The target is a heavy-metal-associated domain-containing protein from Croceimicrobium.

Target sequence: MQSLKFKSNIKCNGCIAKVGPELDALEGVKNWSVDLEDPNRIVSLDIEDIDVQTIKERVAKVGYSLEEI

Starting nanobody, numbered sequentially along the chain: QVQLVESGGGLVQAGGSLRLSCAASGSILSYNIMGWYRQAPGKERELVAAIYKKGGTLYADSVKGRFTISRDNAKNTVYLQMNSLKPEDTAVYYCNFLDYEPVGDDLEYYAYWGKGTPVTVSS

All the structures and effects we discuss are computed predictions about the interface, not measurements.

Our first trial is Y52I, in the binder's CDR2, and it is predicted to weaken binding sharply. Y52 rests against the target's helical residues I16, G20, P21 and D24, and against W32 on a strand. With isoleucine, the nanobody has no reliable placement on the target. A short, branched side chain probably cannot cover the surface that a flat ring does. The starting design remains the parent sequence, the best so far and the one we build on.

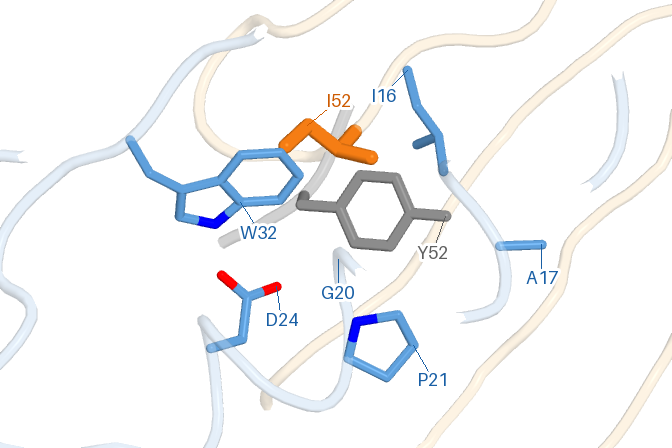
Y52I near target I16, G20, P21, D24 and W32, with the old side chain gray, the new one orange and target residues blue. Here and below, any dashes link polar atoms that lie close in one sampled model; the discussion ignores those that don't recur across predictions.

Swap in K54E, in the same loop, and we get a far weaker predicted binder. The lysine side chain hydrogen-bonds to the backbone of target D24, L26 and V29 and lies against D24, V29 and K30, while its own backbone bonds to target D24 and W32. Glutamate leaves the binding geometry uncertain, plausibly because it cannot donate hydrogen bonds to backbone carbonyls and brings a negative charge close to D24.

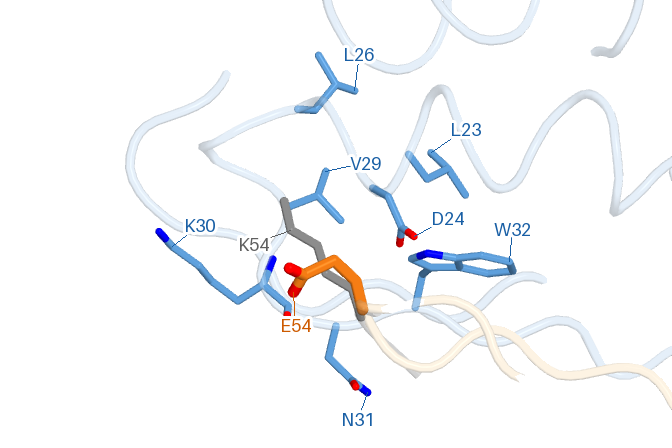
K54E laid onto the parent's pose, with target D24, L26, V29, K30 and W32.

Now compare T57L, also in CDR2, with the parent sequence: the computed outcome is essentially flat. Either side chain only grazes target I16. A hydrogen bond appears between the backbone of binder K54 and target N31, without a clear benefit, so threonine stays.

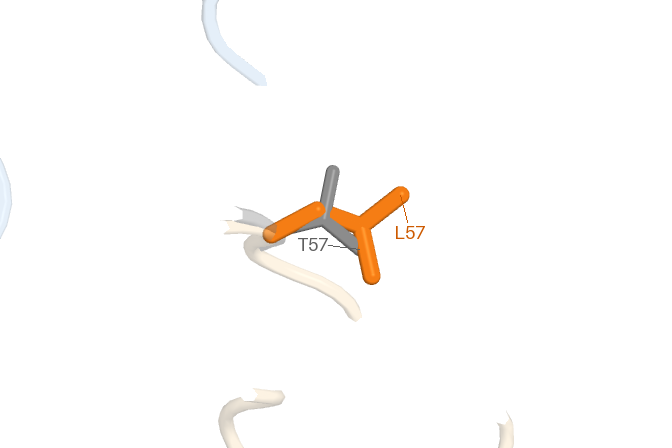
The T57L substitution, with no target residue near enough to draw.

Back at position 52, Y52S greatly weakens predicted binding. Serine keeps a hydroxyl but gives up the ring that spans the target's helix and W32, and no dependable complex emerges. A hydroxyl on a short side chain is apparently no substitute.

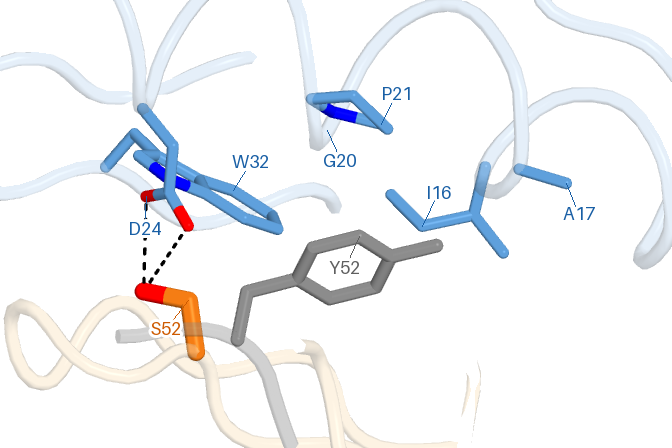
Y52S with target I16, G20, P21, D24 and W32.

Put L58F into CDR2 and the modelled binder ends up much weaker. Leucine sits against target N13 and I16, whereas the phenylalanine variant cannot be placed with confidence. Both are hydrophobic, so we might suspect size or shape.

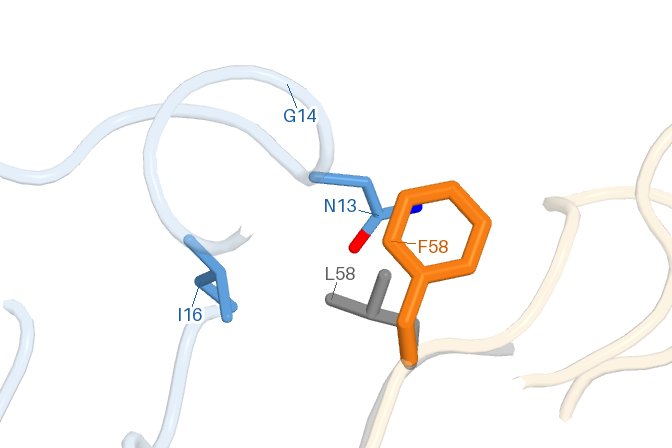
L58F beside target N13, G14 and I16.

For D105G, in CDR3, the computed result is about level with the parent sequence. The aspartate has no consistent contact with the target, and glycine merely brushes target K61. There seems to be little to lose here, and the substitution is not kept.

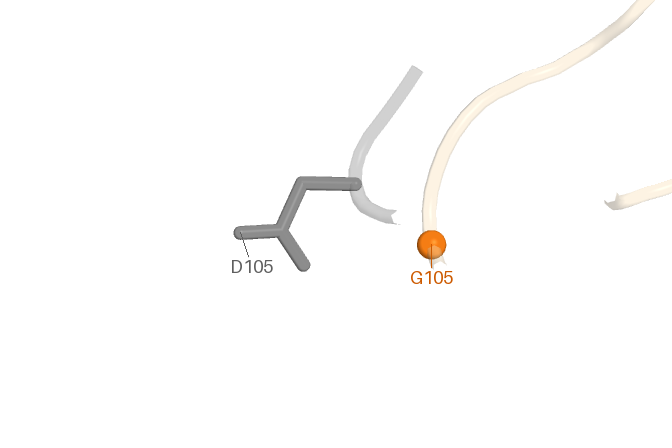
The D105G substitution, with no target residue within drawing distance.

Over in CDR1, Y31K is predicted to weaken binding severely. The tyrosine leans on target D24 and A25. You might expect lysine to pair with that aspartate, but the model finds no convincing arrangement. Perhaps the ring's broad surface matters more than an opposite charge.

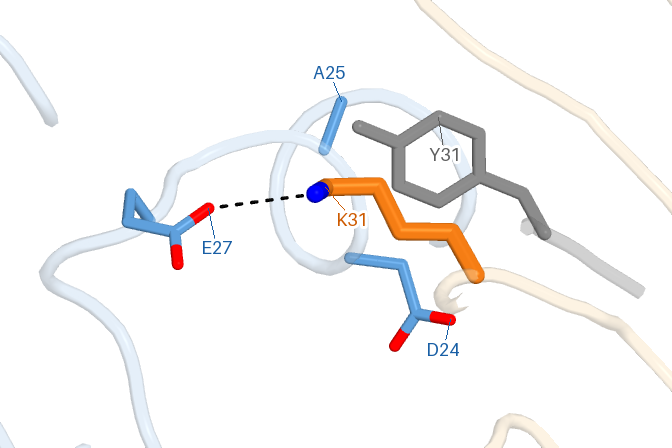
Y31K with target D24, A25 and E27.

Try Y31V instead and the predicted binder is again far weaker. With the ring gone from target D24 and A25, the complex is poorly defined. Neither a long, charged side chain nor a small, hydrophobic one replaces this tyrosine, which suggests that its shape counts.

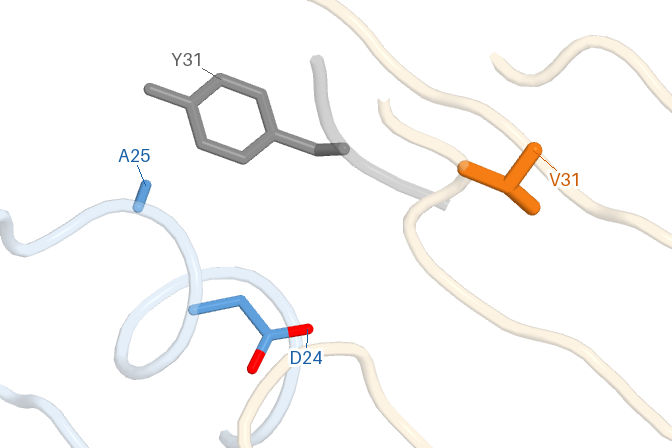
Y31V laid onto the parent's pose, next to target D24 and A25.

Set Y52T against the parent sequence and the computed outcome is strongly negative. We lose any trustworthy picture of the contacts with the target's helix and W32. Threonine, serine and isoleucine differ in polarity, but all lack the ring, making that the likely common cause.

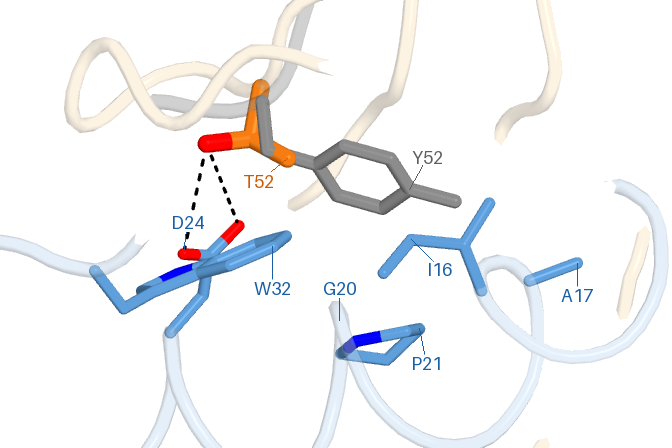
Y52T among target I16, G20, P21, D24 and W32.

T57V leaves predicted binding about the same. Valine has nearly threonine's shape, with a methyl for the hydroxyl, and it skims target I16 just as lightly. Together with T57L, this points to a tolerant position at the edge of the interface. Our parent sequence is still the starting one.

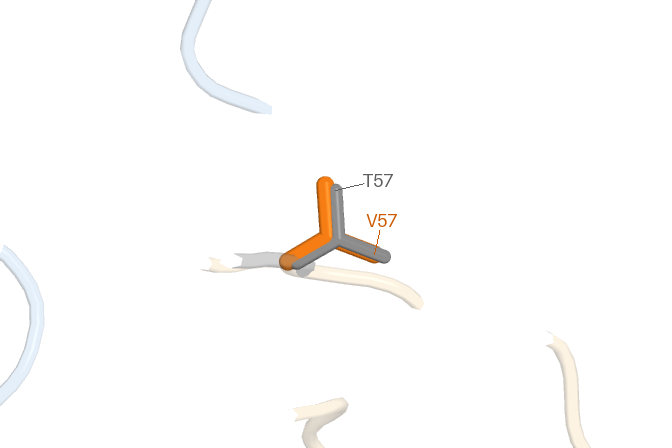
The T57V substitution, with no target residue close enough to show.

Bring in G56L, in CDR2, and the binder is expected to be much weaker. The glycine makes a backbone-to-backbone hydrogen bond with target W32, and with leucine the model cannot settle on a binding mode. Where main chains come this close, there may be no room for a bulky side chain, or the loop may need glycine's conformational freedom.

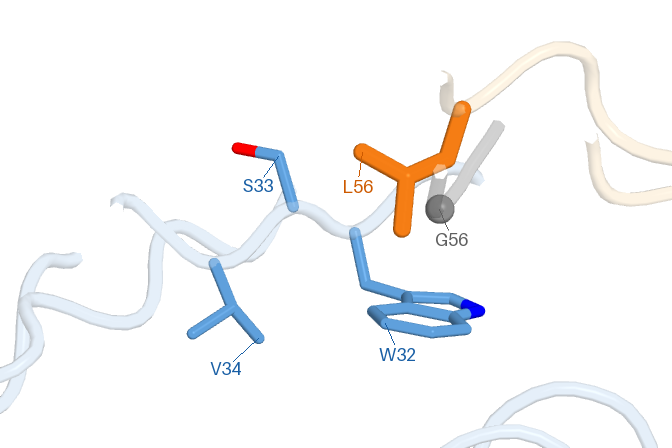
G56L alongside target W32, S33 and V34.

With D105E, the computed comparison to the parent sequence comes out roughly even. Glutamate carries the same charge a little farther out, but neither residue holds a steady contact with the target. We stay with aspartate.

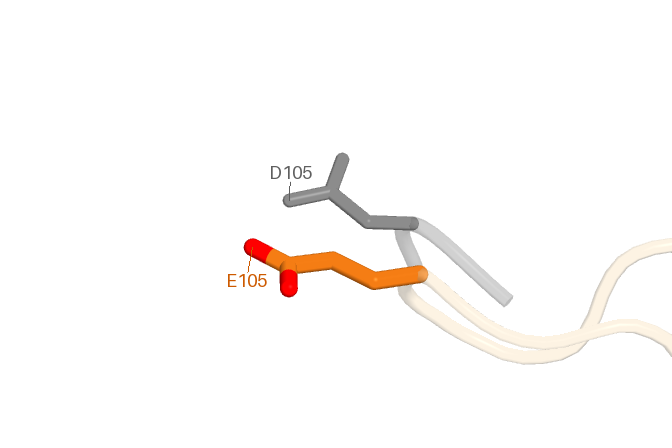
The D105E substitution, with no target residue in drawing range.

Y52F strengthens predicted binding. Phenylalanine meets the same target residues as tyrosine: I16, G20, P21, D24 and W32. Only the hydroxyl is gone, so the contacts alone do not explain the gain. One reading is that this largely nonpolar patch suits an aromatic ring, and suits it better without a polar group to pull out of water. Y52F joins the parent sequence.

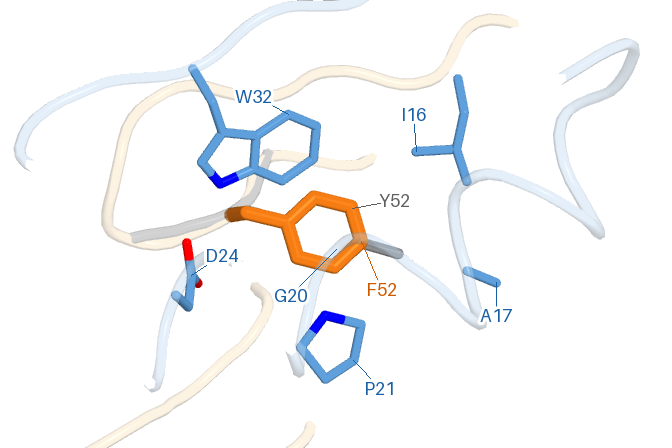
Y52F with target I16, G20, P21, D24 and W32.

Add L107I, in CDR3, and the design is predicted to bind much like this new parent sequence. Both isomers rest on target P21, so the position of the branch seems to matter little. Leucine is retained.

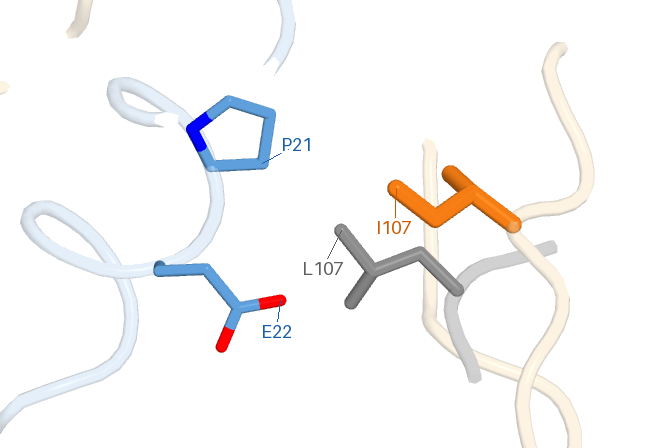
L107I near target P21 and E22.

Computed against the parent sequence, K54H is negative for binding. Histidine keeps the main-chain hydrogen bonds to target D24 and W32 and still touches D24 and K30. But the side-chain bonds to the backbone of target D24, L26 and V29 disappear, along with the packing against V29, and binder F52 loses contact with D24. Histidine presumably lacks the reach and the charged tip that lysine offers those carbonyls.

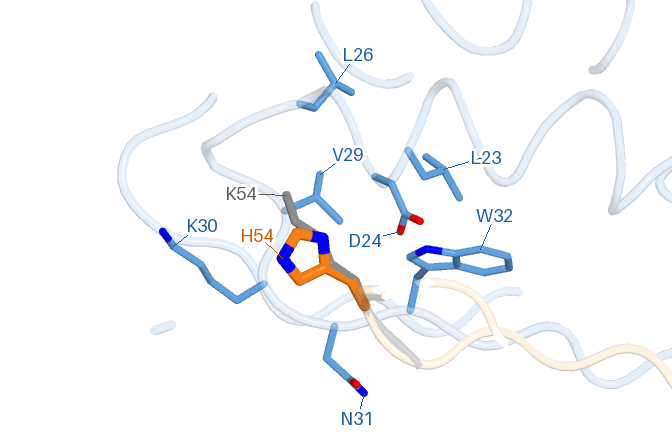
K54H with target D24, L26, V29, K30 and W32.

K54Y weakens modelled binding by a wide margin. Again the main-chain bonds survive and lysine's side-chain bonds do not, and now packing against both target V29 and K30 is gone. Glutamate, histidine and tyrosine all point to a site that prefers a slender, flexible, positively charged donor. Lysine stays.

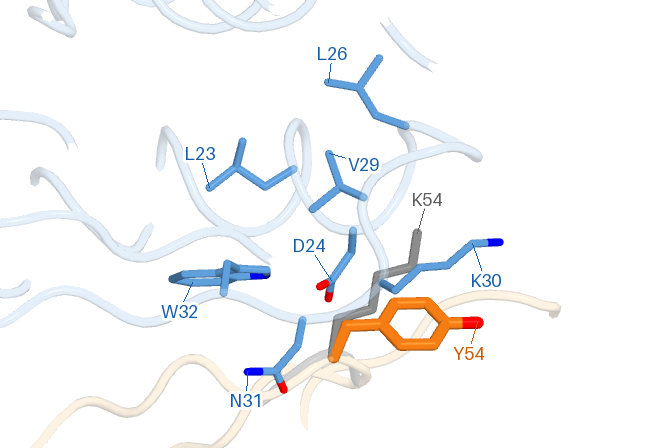
K54Y with target D24, L26, V29, K30 and W32.

Swap in L58F again, now with F52 present, and we still get a far weaker predicted binder. This time the complex is defined, and phenylalanine touches target N13 and I16 just as leucine does. Those contacts do not account for the loss, though a rigid ring may fit the spot less comfortably.

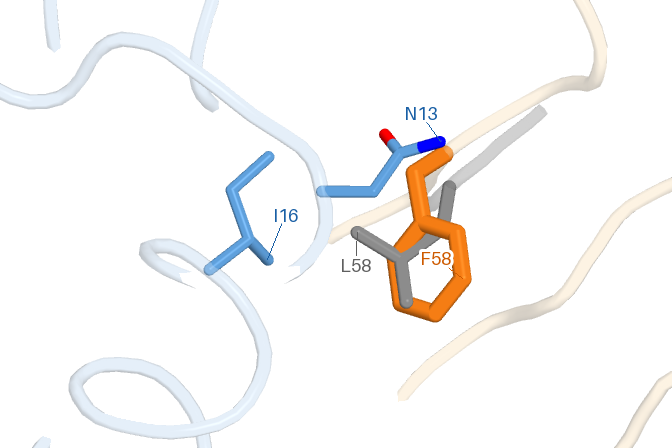
L58F next to target N13 and I16.

For I33V, in CDR1, the computed outcome is worse than the parent sequence. Isoleucine makes glancing contact with target P21, and the shorter valine has no persistent contact. That is a small difference, and we should be wary of treating it as the cause.

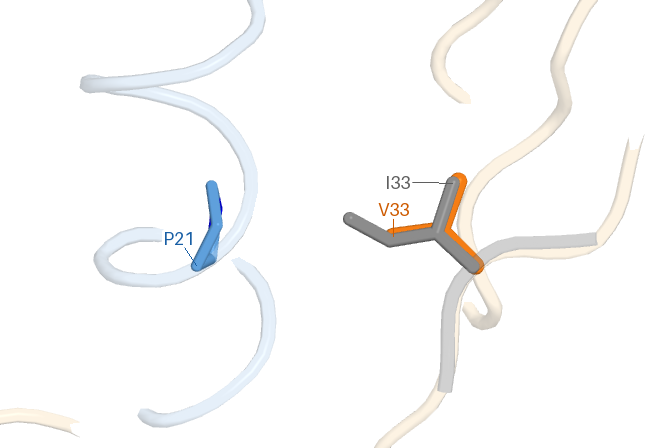
I33V beside target P21.

I33T is predicted to strengthen binding. Threonine has no steady target contact either, so losing the touch on P21 cannot by itself explain the valine result. The other changes are in neighboring loops. In CDR3, binder Y100 gains contact with target D24, L107 with target E22, and Y109 with target P21, while in CDR2, F52 loses contact with target D24. Since threonine and valine are so alike in size, the hydroxyl may be what lets CDR3 settle differently against the helix. I33T is carried forward.

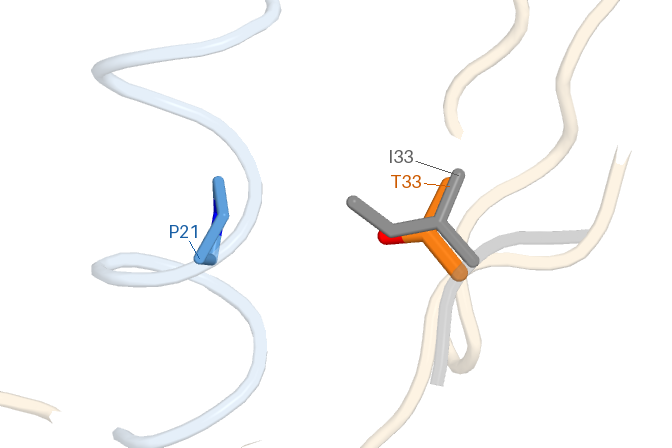
I33T beside target P21.

That makes Y52F/I33T the best design overall. It is predicted to bind far better than the starting nanobody, with moderate confidence in the modelled interface.

Final sequence: QVQLVESGGGLVQAGGSLRLSCAASGSILSYNTMGWYRQAPGKERELVAAIFKKGGTLYADSVKGRFTISRDNAKNTVYLQMNSLKPEDTAVYYCNFLDYEPVGDDLEYYAYWGKGTPVTVSS

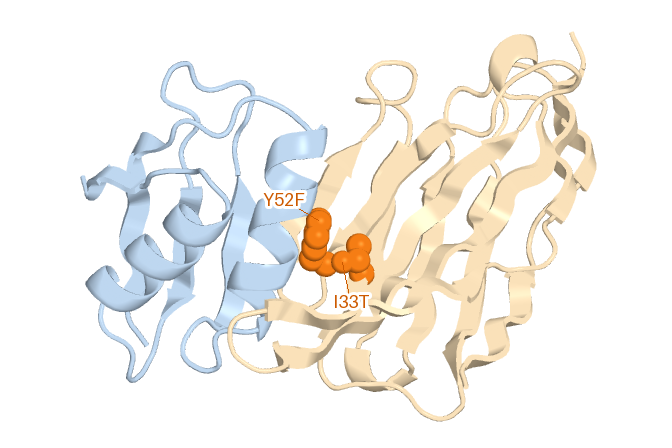
The whole final complex, with the target pale blue, the binder pale orange and the Y52F/I33T side chains as orange spheres.

So what does this target want from a binder? The predictions favor an interface carried largely by CDR2. At binder position 52, they favor an aromatic ring, phenylalanine over tyrosine, covering target I16, G20, P21 and W32. They favor lysine at 54 to reach the backbone of target D24, L26 and V29, glycine at 56 to pair with the backbone of target W32, and leucine at 58 against target N13 and I16. In CDR1, they favor tyrosine at 31 over target D24 and A25, and threonine at 33, whose benefit appears indirect.

Around these, the binder's Y100, L107 and Y109 cover target P21, E22 and D24, with Y100 also hydrogen-bonding to D24. The final model has the backbones of binder K53, Y59 and D105 bonding to target D24, N13 and K61 respectively, and framework K64 forming a salt bridge with target E37, though no trial isolates the value of those bonds.

Binder positions 57, 105 and 107 tolerate the substitutions tried, without clear gain. What the predictions advise against is removing the ring at 31 or 52, replacing the lysine at 54, adding bulk at 56 or 58, and putting valine at 33.